# Nanobody variants against a Bradyrhizobium TIR domain

The starting design was a 122-residue nanobody directed at a TIR domain-containing protein from an unclassified Bradyrhizobium.

Target: MAEEFEYDVAFSFCAIDEGVATQLNDFLSPRLKTFIYSERRREIAGTDGQESFSQVYGRTARLVVVLFRPEWGETPWTRVERDAIKNRSLDDGWDFTTFVPTVDRPQCRLGYRRRGCM

Starting design: QVQLQESGGGLVQAGGSLRLSCAKSGRNFNILAMGWFRQAPGKEREFVAAILWQGNLPNYADSVKGRFTILRDKGMNTAYLQMNSLEPEDTAVYYCAALAYDPEKGGADVFWGQGTQVTVSS

Residues are numbered sequentially, without an antibody scheme. All structures and effects on binding were computed, not measured.

The nanobody sat against a largely hydrophobic target helix. Its A33, A50, A97 and L99 surrounded target F27, while L52 covered target L24 and L28. In CDR2, Q54 and L57 reached neighbouring strands. Binder N59, Y101 and A108 hydrogen-bonded to target L28, T102 and Q23, respectively, and framework D62 formed a salt bridge with target R31. This design was the initial lead.

## L52→Y, G55→N and L99→Y

Predicted binding was much weaker, and no reliable pose emerged. Both leucines had rested on the target helix, where bulkier tyrosines may have been hard to accommodate together. G55 had only grazed target T98.

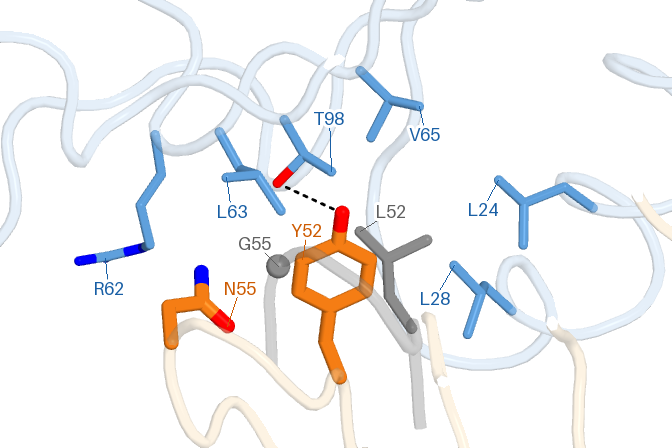
L52→Y and G55→N near target L24, L28 and T98, with old side chains gray, new ones orange and target residues blue. The close-ups each come from a single predicted structure, whose polar contacts are dashed; the text counts only contacts that most of the models share.

## Q54→H, A98→I and A108→N

These edits were predicted to be harmful. H54 shifted from target T98 toward P101, I98 remained peripheral, and N108 kept the backbone bond to target Q23 but left V20. Binder L52 also lost target L28, and Y101 lost T102, suggesting a general loosening.

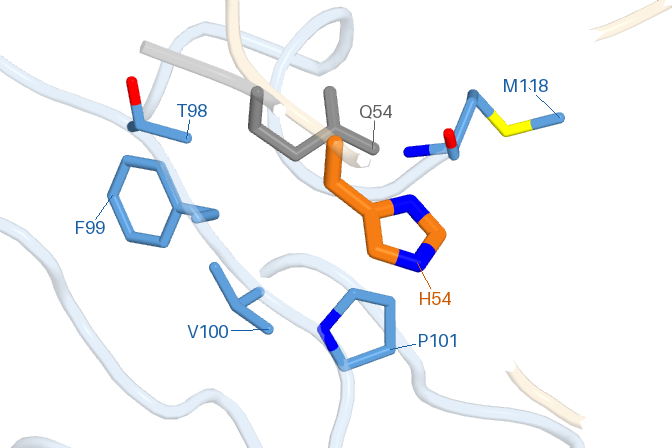
Q54→H beside target T98, V100 and P101.

## N30→D and L57→F

Predicted affinity was much lower, with no dependable pose. Binder N30 had only brushed target P101, while L57 had lain against target L32 and L63. Those contacts did not explain the loss.

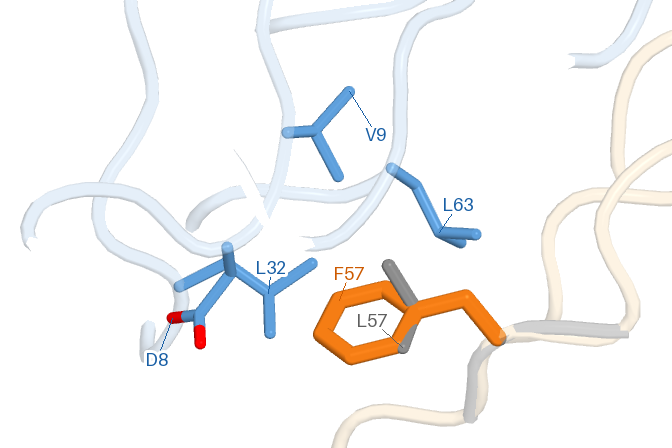
L57→F overlaid on the lead's pose, near target V9, L32 and L63.

## N30→S and Y101→L

This pair was predicted to be harmless but offered no gain, so it was not kept. S30 sat clear of the target. In CDR3, L101 still leaned on target T102 without tyrosine's hydrogen bond, suggesting that this bond was dispensable.

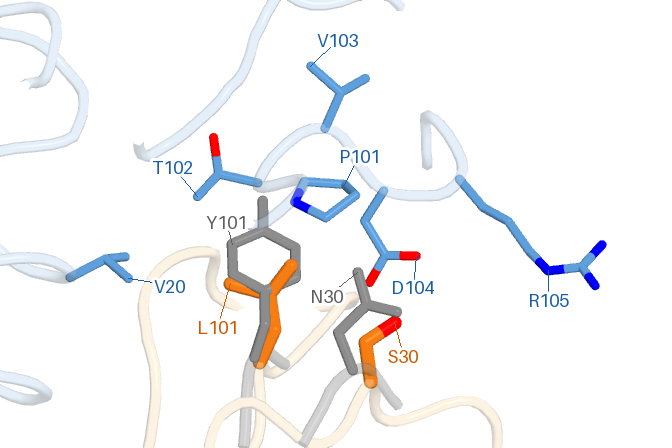
Y101→L and N30→S near target P101 and T102.

## N30→Q, A33→R, N59→F and Y101→D

Predicted binding was far weaker, and the variant had no trustworthy placement. Arginine put a long, charged side chain where CDR1 alanine had met target F27, a plausible mismatch. F59 also lacked the amide that had bonded to the backbone of target L28.

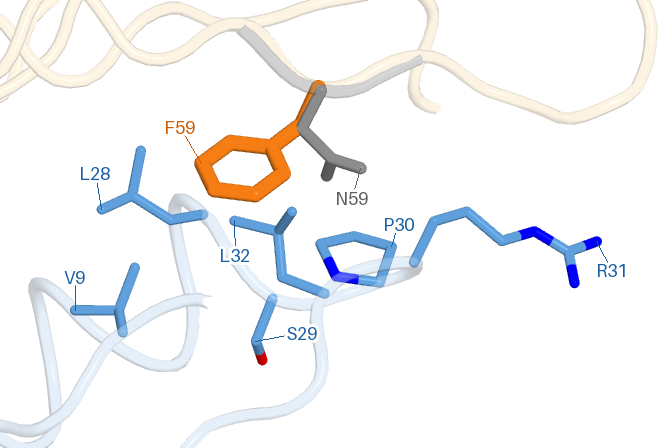
N59→F overlaid on the lead's pose, near target L28, R31 and L32.

## N30→S, G35→S, L52→N and L99→V

The combination was predicted to be very harmful and left the pose uncertain. Polar N52 and shorter V99 probably covered target L24, F27 and L28 poorly. S35 also added a side chain near target F27.

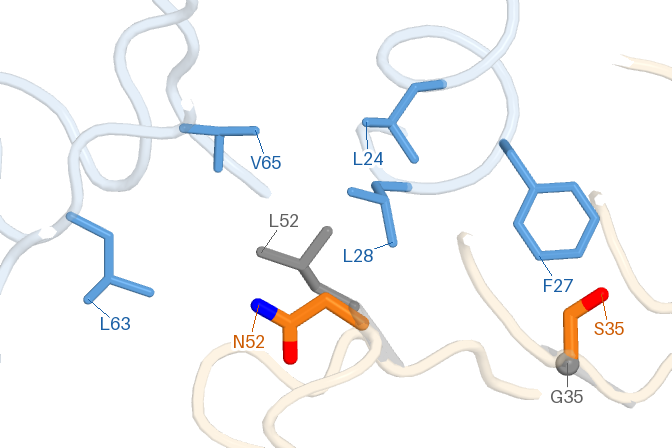
L52→N and G35→S overlaid on the lead's pose, near target L24, F27 and L28.

## L32→S, I51→Y and L99→Y

Predicted affinity was lower. Y99 kept leucine's helix contacts and hydrogen-bonded to target Q23, S32 met target V100, and Y51 stayed marginal. However, binder A50 lost target F27, Q54 lost V100 and Y101 lost its hydrogen bond. The local gains apparently failed to offset these shifts.

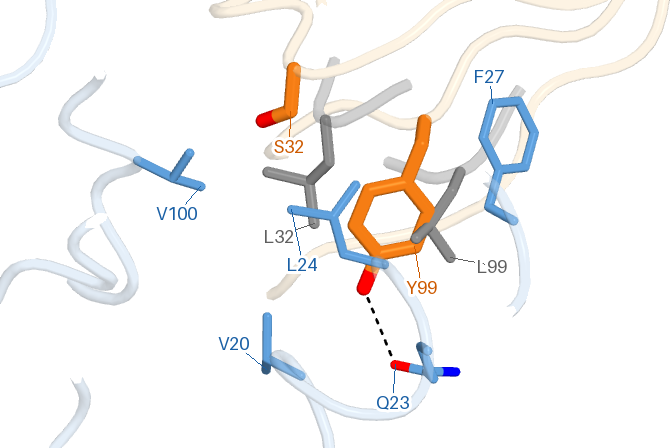
L99→Y and L32→S near target Q23, F27 and V100.

## Q54→E, P58→T and V110→Q

Predicted binding was stronger, and this variant became the current lead. Unlike valine, Q110 in CDR3 reached target F27, perhaps because it is longer. E54 loosened its contact with the target strand and T58 made no stable contact, so Q110 was a plausible but unproven source of the gain.

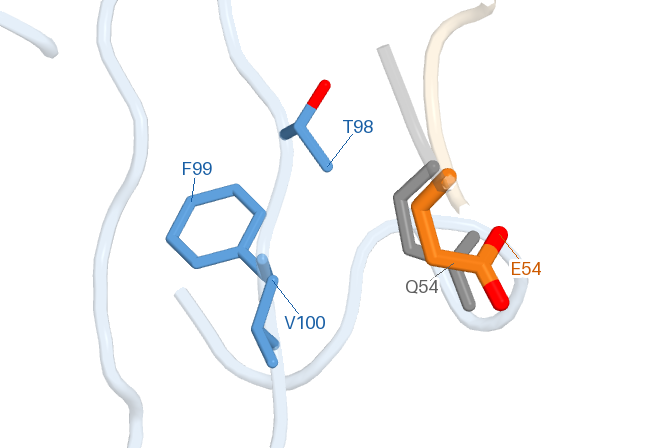
Q54→E beside target T98 and V100.

## L32→I, L52→N, L99→V and D109→N

Predicted affinity was far lower, without a credible pose. Binder L32 and D109 had been marginal to the interface. The repeated N52 and V99 pairing again suggested that the helix needed its leucine cover.

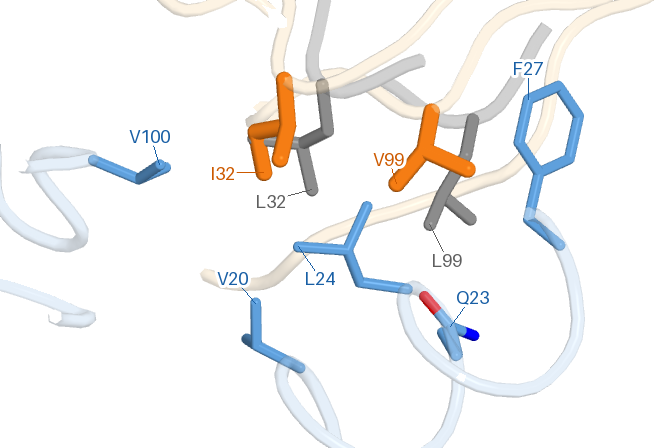
L99→V and L32→I near target V20, L24 and F27.

## A50→Q and N59→E

Predicted binding was essentially unchanged, and the current lead stood. In CDR2, Q50 contacted target L28 instead of F27, while E59 stayed on target L32 but lost the backbone hydrogen bond. Q50 may have compensated for binder L52 leaving target L28.

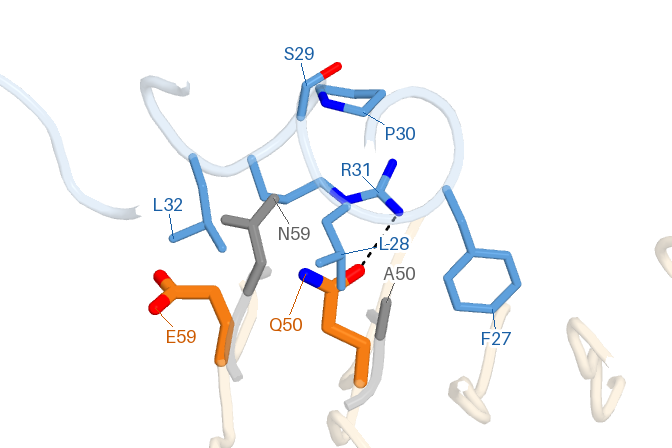
N59→E and A50→Q near target F27, L28 and L32.

## A33→I, G55→P and G107→W

These edits were predicted to be very harmful, and no clear pose was found. Branched I33 may have crowded target F27. Replacing flexible glycines near target T98 and V20 could also have distorted CDR2 and CDR3.

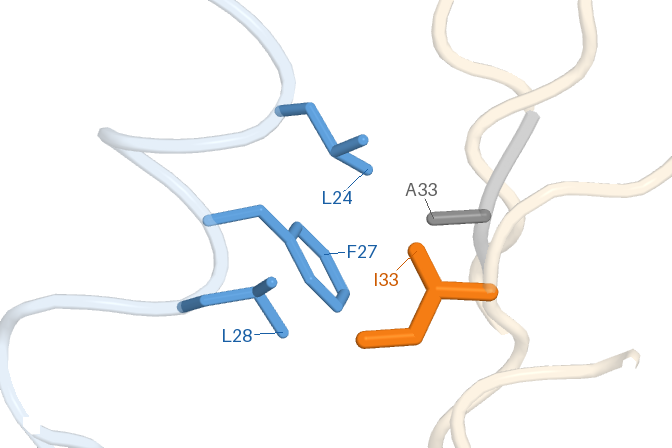
A33→I beside target L24, F27 and L28.

## M34→Y, N59→W and A97→Y

Predicted binding was much weaker, with the placement unresolved. Binder A97 had fitted against target F27, M34 had skimmed it, and N59 had bonded to target L28. Three large rings may have overfilled this region.

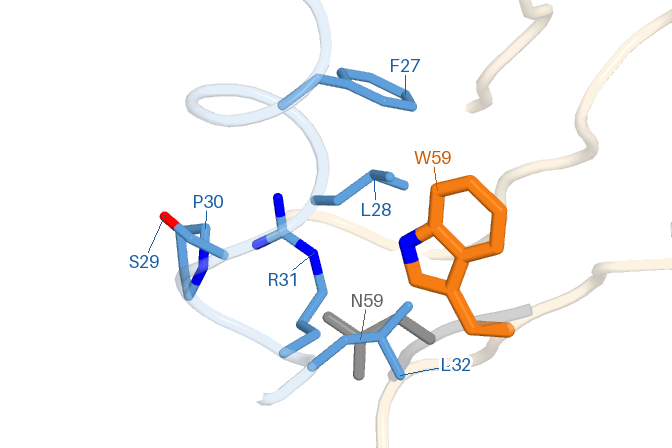
N59→W beside target L28, P30 and L32.

## F29→L and L57→F

Predicted affinity was higher, making this the current lead. F57 kept target V9 and L63 and added L28 and L32, consistent with a broad ring filling a hydrophobic patch. Position 29 in CDR1 stayed off the target. The earlier failure of L57→F alongside N30→D suggested that its effect depended on the surrounding sequence.

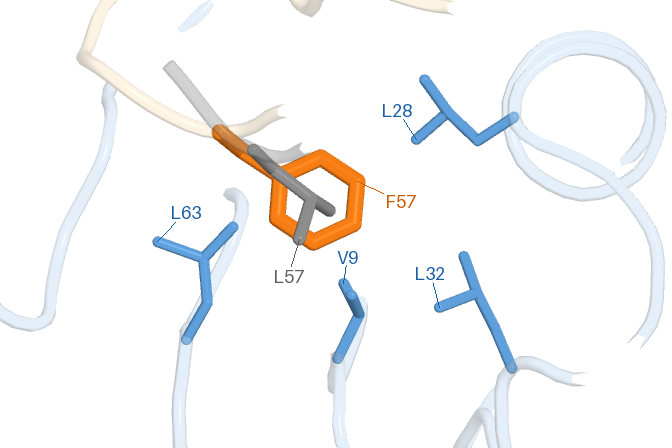
L57→F among target V9, L28, L32 and L63.

## N30→D, N56→G, K105→S and G107→S

The set was predicted to be helpful and was carried forward. None of the new residues engaged the target appreciably. Instead, binder L52 regained target L28, F47 returned to P30, and N59 added a hydrogen bond to the P30 backbone, suggesting an indirect reseating. D30 and F57 thus proved compatible in this background.

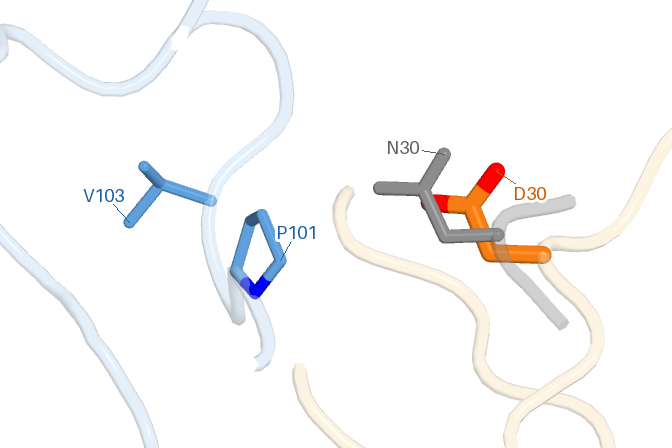
N30→D near target P101 and V103.

## G35→E and G106→L

Predicted binding was far weaker, and no convincing pose remained. These glycines had lain at the edge of target F27 and V20, respectively. E35 may have buried a charge, or L106 may have strained CDR3.

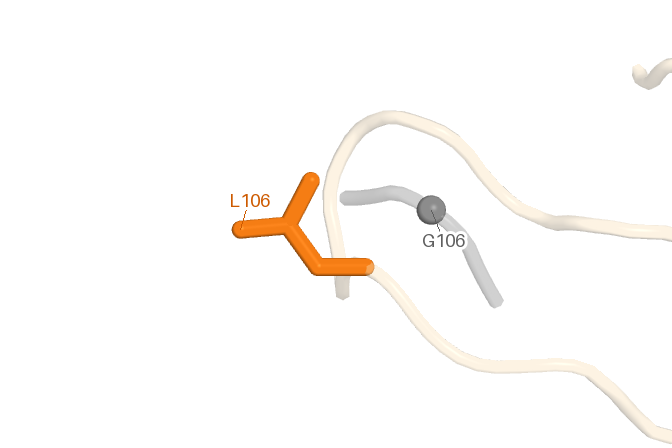
G106→L overlaid on the lead's pose, with no target residue close enough to draw.

## A33→I, M34→F and E54→L

Predicted affinity was much lower, and the pose was again unreliable. Binder E54 had rested on target V100, while A33 and M34 lay by F27. Every variant that enlarged position 33 had now fared badly, suggesting limited room, although none tested it alone.

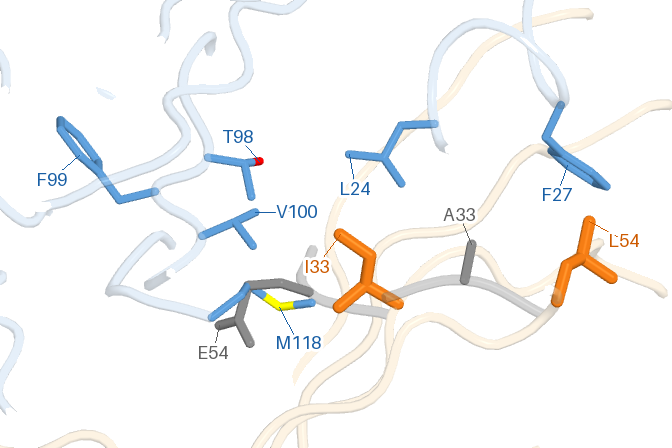
A33→I and E54→L near target F27, T98 and V100.

## N28→P and E104→R

The pair was predicted to be harmless, and the current lead was retained. Neither loop position contacted the target steadily before or after, which probably explains why even a charge reversal was tolerated.

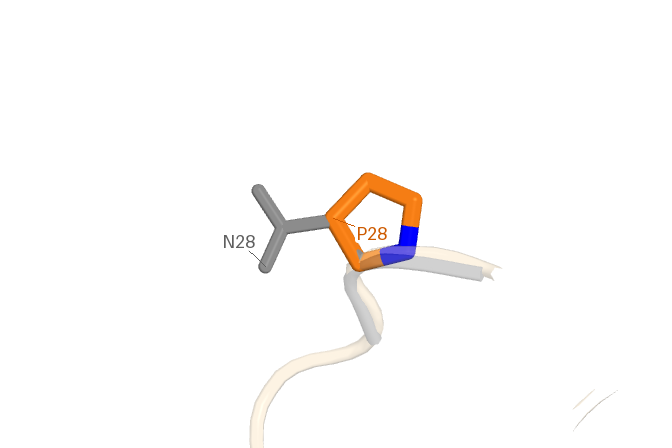
N28→P, with no target residue close enough to draw.

## F57→L, Y101→N and Q110→F

These edits were predicted to be very harmful. L57 kept only target L63, releasing V9, L28 and L32. N101 preserved the bond to target T102 but lost V20, while F110 still met target F27. Reduced hydrophobic coverage at binder positions 57 and 101 was the likeliest cause.

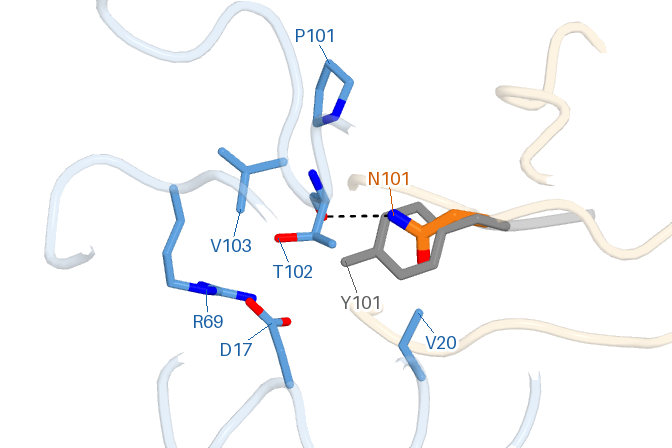
Y101→N near target V20 and T102.

## The final design

The best design carried Q54→E, P58→T, V110→Q, F29→L, L57→F, N30→D, N56→G, K105→S and G107→S. Its predicted binding was much stronger than the starting design's, and its interface was modelled with confidence.

Final design: QVQLQESGGGLVQAGGSLRLSCAKSGRNLDILAMGWFRQAPGKEREFVAAILWEGGFTNYADSVKGRFTILRDKGMNTAYLQMNSLEPEDTAVYYCAALAYDPESGSADQFWGQGTQVTVSS

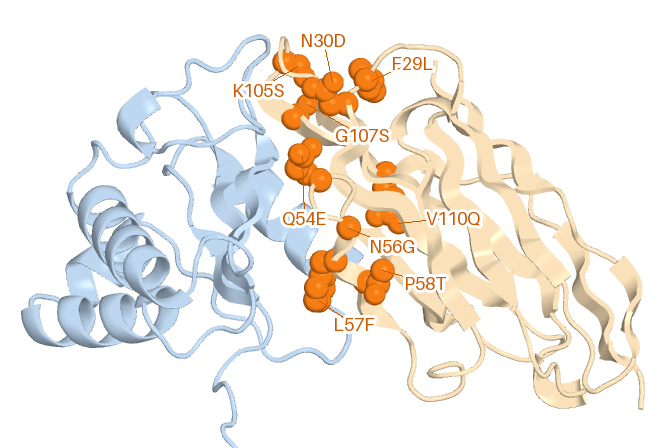
The final complex, with the target pale blue, the binder pale orange and side chains that differ from the start as orange spheres.

## What this target wants from a binder

The predictions favor close, mostly hydrophobic coverage of target L24, F27 and L28. On the binder, that means leucines at 52 and 99, small residues at 33, 35 and 97, and a side chain such as Q110 that reaches target F27. In a suitable background, F57 extends this coverage to target V9, L32 and L63.

At the rim, the predictions favor a sizeable hydrophobic residue at binder position 101 and a polar one at 59, with D62 paired to target R31. Individual hydrogen bonds appeared less important than packing.

Bulk or charge at binder positions 33 and 35, large rings at 59 and 97, bulky replacements for the CDR3 glycines, and loss of the central leucines are best avoided. Because every variant combined edits, these preferences remain inferences.